Scientist: The target is [ribosomal protein bS18]-alanine N-acetyltransferase from Betaproteobacteria: MQFSNFKEHDLSAIELIENEVHAYPWTRGNFLDSIKSSHTCLMMKLNEEIIGFSVMMFVLDECHLLNMSIKKSMQKKGHGSHFLKEMIQRARLAHSKTIYLEVRISNHAAIHLYDKYGFNEMSIRKDYYRAKEGREDAVLMGLVI

The starting minibinder is: HYDADVRLVAVLINRPKRKVAYIRKAGERYHLSFFNLSARTSVDFDPDPDLDYYLDVARSLLAQ

In silico complex, binder last:
């Protein structure tokens, strides 16, 4: 398993994963904005294949996990856990004291993963995410590191 | 995590006071948030469609 930063020339592969796994995927412009904003844009490779990516923003001693996606065919194989551990280690090396994230309340798999690694629910943001019928609540979660 | 309908629109920093405000757009409304490291909580304001209002609120609160 290998981690490296993704850049504009990687976006065709990154977007394929994003479009596959999210109902309201980031656009190419959204990814370009993160790259231009100096967010940490990370990809995870297995045997030269990109199987996942993440975007983190560091502000003072806070880390904000803005996106984390695993290729659908590679899900439920422990890769999400491996990637999350790498992201936590990078946040520690960057001298962050906390990691925050937002997640759809219906995303039980992601919430279970975050809970397993010590994230705690901090609040609910009502009607935050777009959904097919109306809007869906978000769970804000935080980890002290 | 963000999606195409949820976007960060502003990060305002008062570096001497070590305060940060985040404004996100979710749908047609903006969300102003602070994350308090010491309390390990967030302070969220009720969403509002007026971005300029929340920019002013954020600047005022950061200055405190």
């Amino acid at each position: 398993m290998q981690f490296s930063n993704f850049k504009e020339h990687d976006l065709s592969a990154i977007e394929l994963i994003e479009n596959e796994v999210h109902a309201y995927p980031w656009t190419r412009g959204n990814f370009l904005d993160s790259i231009k904003s100096s967010h940490t844009c990370l990809m995870m490779k297995l045997n030269e294949e990109i199987i996942g990516f993440s975007v983190m923003m560091f502000v003072l001693d806070e880390c904000h996990l803005l996106n984390m996606s695993i290729k659908k065919s590679m899900q439920k194989k422990g890769h999400g856990s491996h990637f999350l551990k790498e992201m936590i280690q990078r946040a520690r090396l960057a001298h962050s004291k906390t990691i925050y994230l937002e997640v759809r309340i219906s995303n039980h798999a992601a919430i279970h993963l975050y809970d397993k690694y010590g994230f705690n629910e901090m609040s609910i943001r009502k009607d935050y995410y777009r959904a097919k019928e109306g809007r869906e609540d978000a769970v804000l979660m935080g980890l002290v590191i | 995590h963000y999606d195409a309908d949820v976007r960060l629109v502003a990060v305002l920093i008062n570096r001497p006071k070590r305060k940060v405000a985040y404004i996100r757009k979710a749908g047609e409304r903006y969300h102003l948030s602070f994350f308090n490291l010491s309390a390990r909580t967030s302070v969220d304001f009720d969403p509002d469609p007026d971005l300029d209002y929340y920019l002013d609120v954020a600047r005022s609160l950061l200055a405190q």

Colleague: Every structure and every effect on binding here is predicted, not measured.

Scientist: What happens with R7Y+G27Y+F35G? Binder Arg7 rests on target Asn30, Gly27 grazes target Arg135, and Phe35 lies against target His64, Tyr100 and Leu140.

Colleague: It comes out far behind the start in the prediction, with no reliable placement on the target. Glycine at 35 may empty a packing site and loosen its strand, but the edits aren't separated.

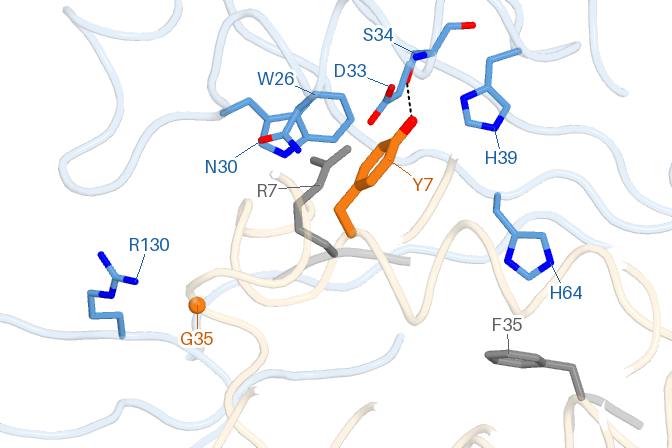
R7Y and F35G near target Asn30, Asp33 and His64, with old side chains gray, new ones orange and target residues blue. In every panel, a dashed line is a polar contact in that particular model; the text follows the consensus of the predictions, so the two can differ.

Scientist: And Y22I+H31R+V57A? Binder Tyr22 covers target Met57, Val59 and His64, hydrogen-bonding to Glu62 and His64. Binder His31 meets target Tyr128, while Val57, in the binder's helix, has no lasting contact.

Colleague: The prediction puts this far behind. Ile22 only brushes target Met57 and His64, while Arg31 keeps target Tyr128 and bonds to the Lys126 backbone. Losing the tyrosine's ring and hydroxyl is the likeliest cost.

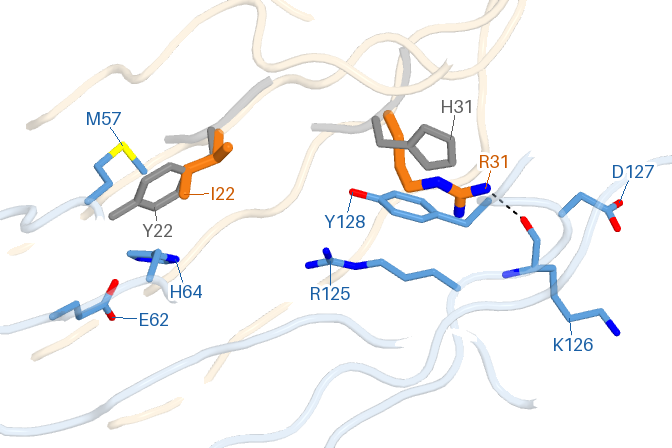
Y22I and H31R with target Met57, His64, Lys126 and Tyr128.

Scientist: What about H1Y+R40W+D44Y? Binder His1 touches target Asn67 and bonds through its backbone to target Glu102 and Tyr129. Arg40 meets target Val144, and Asp44 forms a salt bridge with target Arg125.

Colleague: That variant comes out behind. Tyr1 keeps those contacts and adds target His22, and Trp40 shifts to target Tyr100 and Leu140, but Tyr44 has no steady partner. The lost salt bridge may outweigh the new aromatic packing.

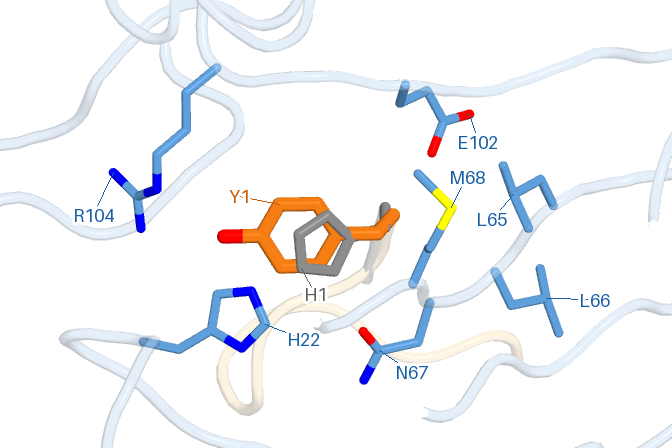
H1Y with target His22, Asn67 and Glu102.

Scientist: How does V6I+H31W fare? Both old residues touch target Tyr128, and Val6 also reaches target Tyr129.

Colleague: It comes out ahead in the prediction and becomes the running best. Ile6 keeps both tyrosines, and Trp31 spreads across target Arg125, Lys126 and Tyr128. Larger nonpolar side chains probably bury more of this patch, though either edit could be responsible.

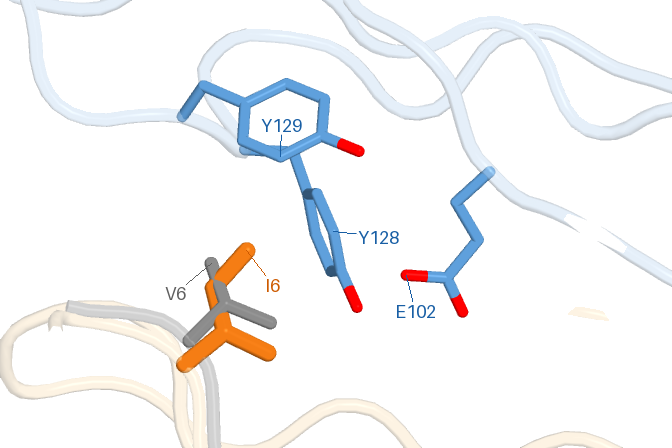
V6I with target Glu102, Tyr128 and Tyr129.

Scientist: Take Y22H+N36E. Binder Tyr22 spans the target strands around Met57 and His64, and binder Asn36 skims target Tyr100.

Colleague: This falls behind the running best. Binder His22 bonds to target Glu62 and touches His64 but gives up Met57 and Val59, and binder Glu36 finds no partner. The smaller, more polar ring seems to cover that nonpolar surface poorly.

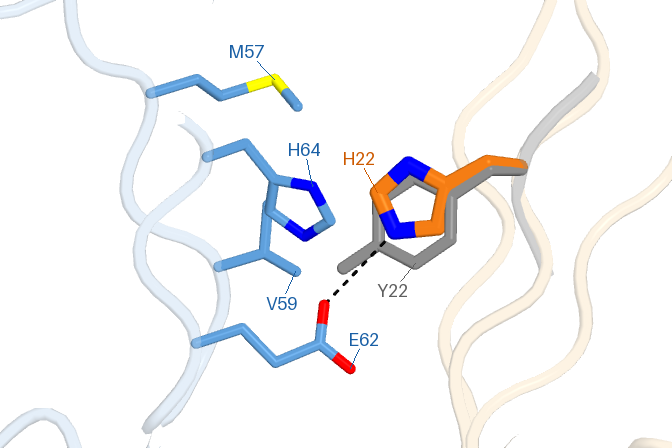
Y22H with target Met57, Val59, Glu62 and His64.

Scientist: What of A4H+R24D+T41Y? Binder Ala4 shares a backbone hydrogen bond with target Tyr24, Arg24 pairs with target Glu102 close to Arg125, and Thr41 grazes target Met122.

Colleague: It lands far behind in the prediction. No dependable complex emerges, so contacts can't explain why. Histidine might crowd the binder's N-terminal loop.

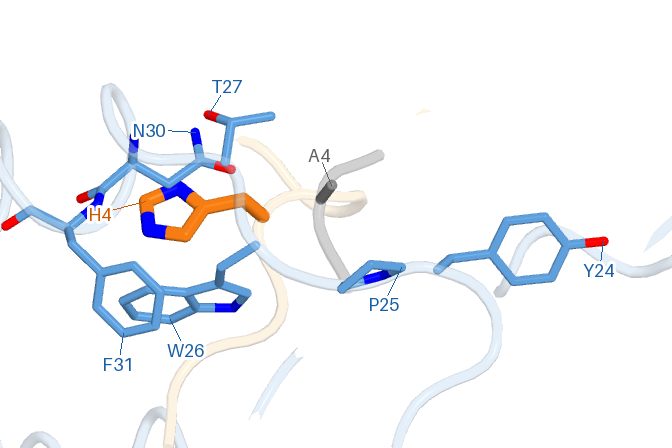
A4H, overlaid on the earlier design's pose, with target Tyr24, Pro25 and Trp26.

Scientist: And R24D+F35Y+N36D? Binder Arg24 has that same salt bridge, Phe35 sits on target His64, Tyr100 and Leu140, and Asn36 hardly reaches target Tyr100.

Colleague: It comes out about level and isn't kept. Asp24 pairs with target Arg125 and bonds to Tyr128, but sits near negative Glu102, perhaps trading one repulsion for another. Tyr35 meets target Glu62 and Tyr100, and Asp36 holds nothing steadily. So R24D alone seems unlikely to explain the previous drop.

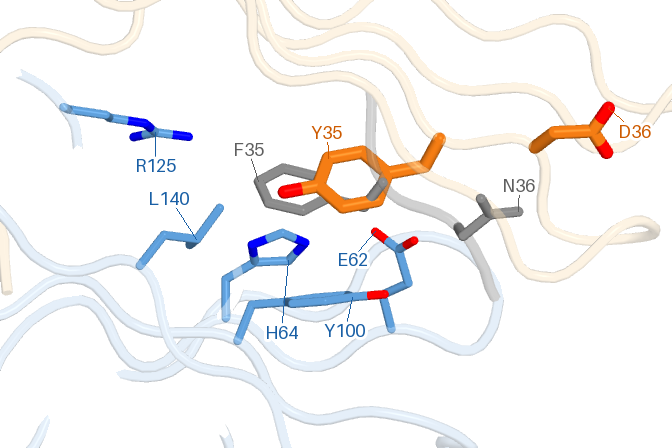
F35Y and N36D with target Glu62, His64 and Tyr100.

Scientist: Next is A4G+R15E+F35Y. Binder Ala4 bonds to the backbone of target Tyr24, Arg15 brushes target Leu60, and Phe35 occupies the target's Tyr100 patch.

Colleague: The prediction places it ahead, and all three edits carry forward. Gly4 keeps the backbone bond, Glu15 settles against target Leu60, and Tyr35 touches target Glu62 and Tyr100. Glycine's flexibility or the closer Leu60 contact may help, but neither is isolated.

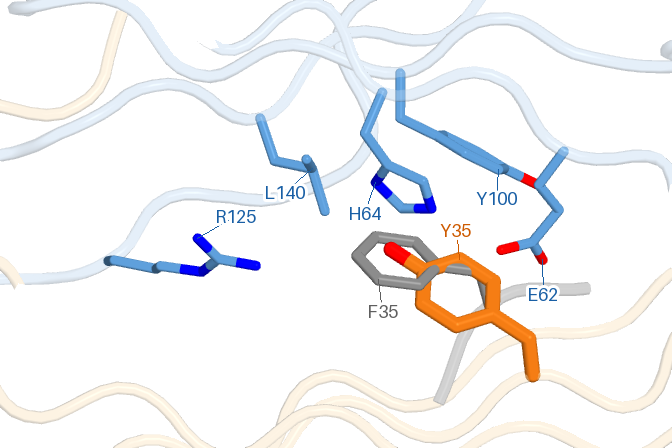
F35Y with target Glu62, Tyr100 and Leu140.

Scientist: What does Y2K+I6Y do? Binder Tyr2 lies against target Trp26, Leu66 and Glu102, its backbone bonding to the first two. Ile6 contacts target Tyr128 and Tyr129.

Colleague: It ends up far behind, without a trustworthy pose. Lysine removes an aromatic ring and tyrosine adds bulk at 6, and either could unseat the loop.

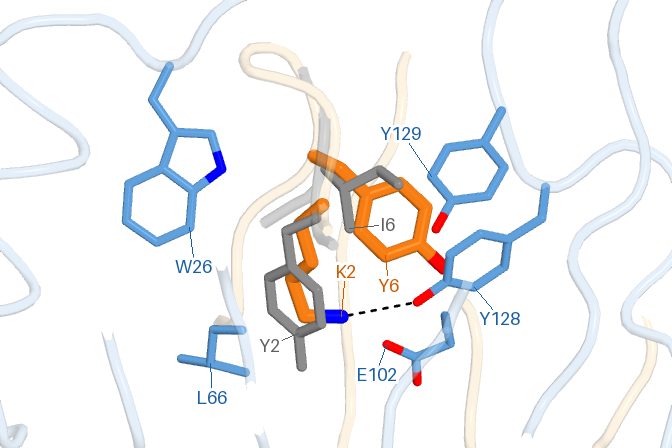
Y2K and I6Y with target Trp26, Leu66, Tyr128 and Tyr129.

Scientist: And R24D+S38A+S42V? Binder Arg24 still pairs with target Glu102 beside positive Arg125. Binder Ser38 has no regular contact, and Ser42 skims target Met122.

Colleague: This variant comes out ahead and is the new running best. Asp24 touches and hydrogen-bonds to target Tyr128, Ala38 stays free, and Val42 nestles against target Tyr100 and Leu140. Since earlier variants with R24D brought no gain, the valine's nonpolar packing is a plausible, unproven cause.

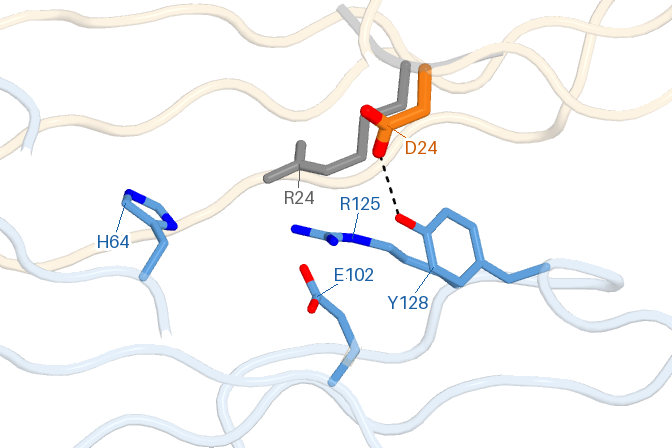
R24D with target Glu102, Arg125 and Tyr128.

Scientist: How about I13V+A39K+S60R? Binder Ile13 touches target Val59 and Leu60, while the other two have no steady partners.

Colleague: The prediction is about level, so the running best stands. Val13 retains only target Leu60, and neither new charge engages the target. Slight trimming at 13 appears tolerable.

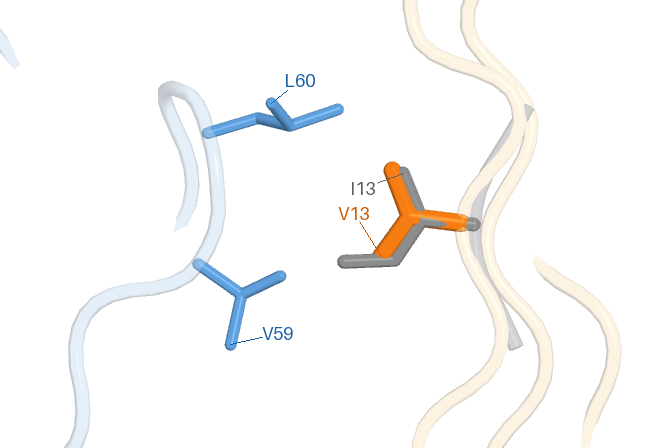
I13V with target Val59 and Leu60.

Scientist: Consider D3Y+D44Q. Binder Asp3 pairs with target Arg104 and touches Tyr24 and Tyr129. Binder Asp44 pairs with target Arg125 and bonds to Ser123.

Colleague: That drops far behind. Tyr3 rests on target His22 and Tyr129, and Gln44 still hydrogen-bonds to target Arg125, but both salt bridges vanish. These arginines probably prefer negative partners.

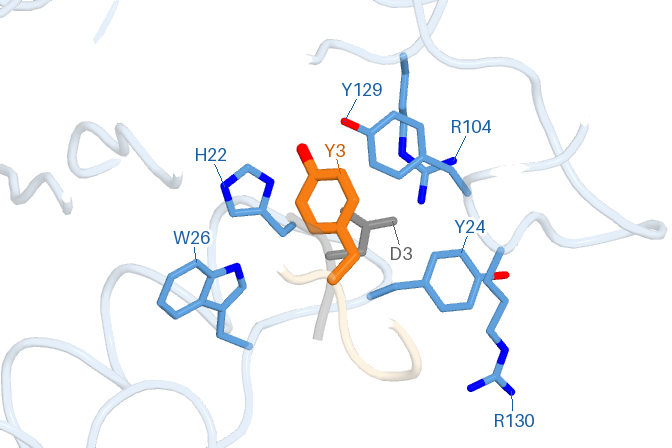
D3Y with target His22, Arg104 and Tyr129.

Scientist: And D5K+E15M+R29L? Binder Asp5 touches target Arg130 and pairs with Arg135. Binder Glu15 meets target Leu60, and Arg29 pairs with target Asp127 near Arg135.

Colleague: It is far behind in the prediction, and its placement is uncertain. Two salt bridges lose their binder partners, and lysine beside the target's arginines would likely be repelled.

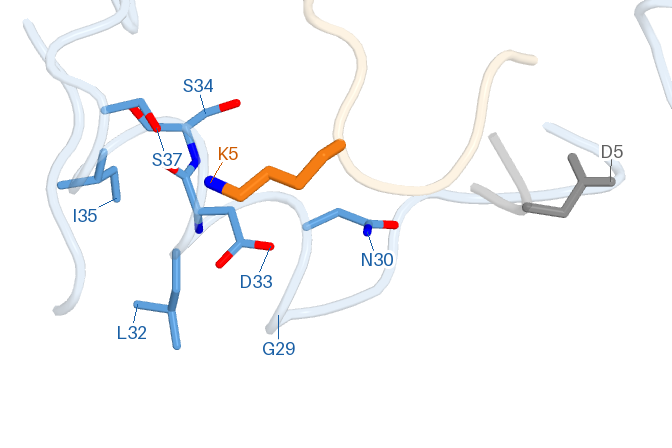
D5K, overlaid on the earlier design's pose, with target Asn30, Asp33 and Ser34.

Scientist: What about P16A+Y22I? Binder Pro16 has no stable contact, while Tyr22 covers target Met57, Val59 and His64, bonding to the last.

Colleague: It comes out behind. Ala16 remains unengaged, and Ile22 only packs against target His64. Every variant replacing Tyr22 has trailed, suggesting its reach and hydroxyl matter.

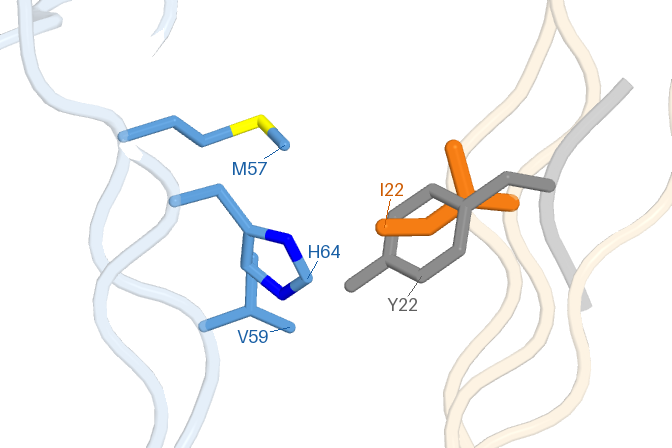
Y22I with target Met57, Val59 and His64.

Scientist: How does Y2R+E15R+W31F do? Binder Tyr2 sits on target Trp26 and Leu66, and Glu15 on target Leu60. Trp31 covers target Asp127 and Tyr128 and bonds to the Lys126 backbone.

Colleague: The prediction has it behind. Arg2 keeps the backbone bonds and pairs with target Glu102, but nears Arg125 and stops packing against Trp26. Arg15 scarcely reaches target Leu60, and Phe31 keeps only target Tyr128. The lost packing seems to outweigh the new salt bridge.

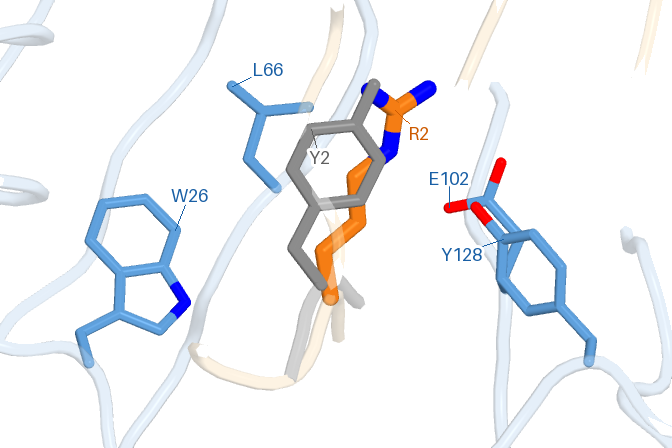
Y2R with target Trp26, Leu66 and Glu102.

Scientist: And G4Q+E15V+D44V? Binder Gly4 bonds to target Tyr24, Glu15 touches target Leu60, and Asp44 holds target Ser123 and Arg125.

Colleague: This comes out behind. Gln4 keeps its bond and adds packing with target Tyr24, Pro25 and Thr27, but Val15 leaves target Leu60. Val44 still touches its partners but loses the hydrogen bond and salt bridge, a likely cost.

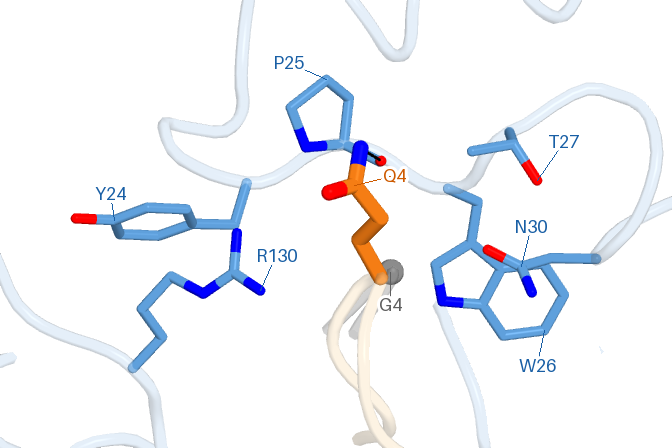
G4Q with target Tyr24, Pro25 and Thr27.

Scientist: Which design is best overall?

Colleague: The one carrying A4G+V6I+R15E+R24D+H31W+F35Y+S38A+S42V, far ahead of the start in the prediction and with a confidently modelled interface: HYDGDIRLVAVLINEPKRKVAYIDKAGERYWLSFYNLAARTVVDFDPDPDLDYYLDVARSLLAQ

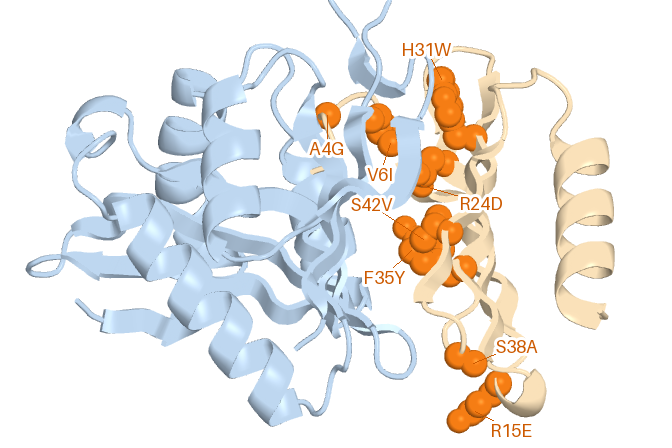
The final complex, with the target pale blue, the binder pale orange and changed side chains as orange spheres.

Scientist: So what does this target want from a binder?

Colleague: The predictions favor an N-terminal loop whose backbone bonds to target Tyr24, Leu66 and Glu102, with an aromatic residue at binder position 2, a small one at 4 and isoleucine at 6. They favor acids at 3, 5 and 44, facing target Arg104, Arg135 and Arg125 respectively. On the binder's strands, they favor Tyr22 over target Met57, Val59 and His64, Trp31 on target Tyr128, and an aromatic at 35 with Val42 against target Tyr100 and Leu140.

Because the edits come in groups, each preference is an inference. Still, the predictions argue against removing those acids, shrinking the rings at 22, 31 or 35, or putting a positive charge at 2.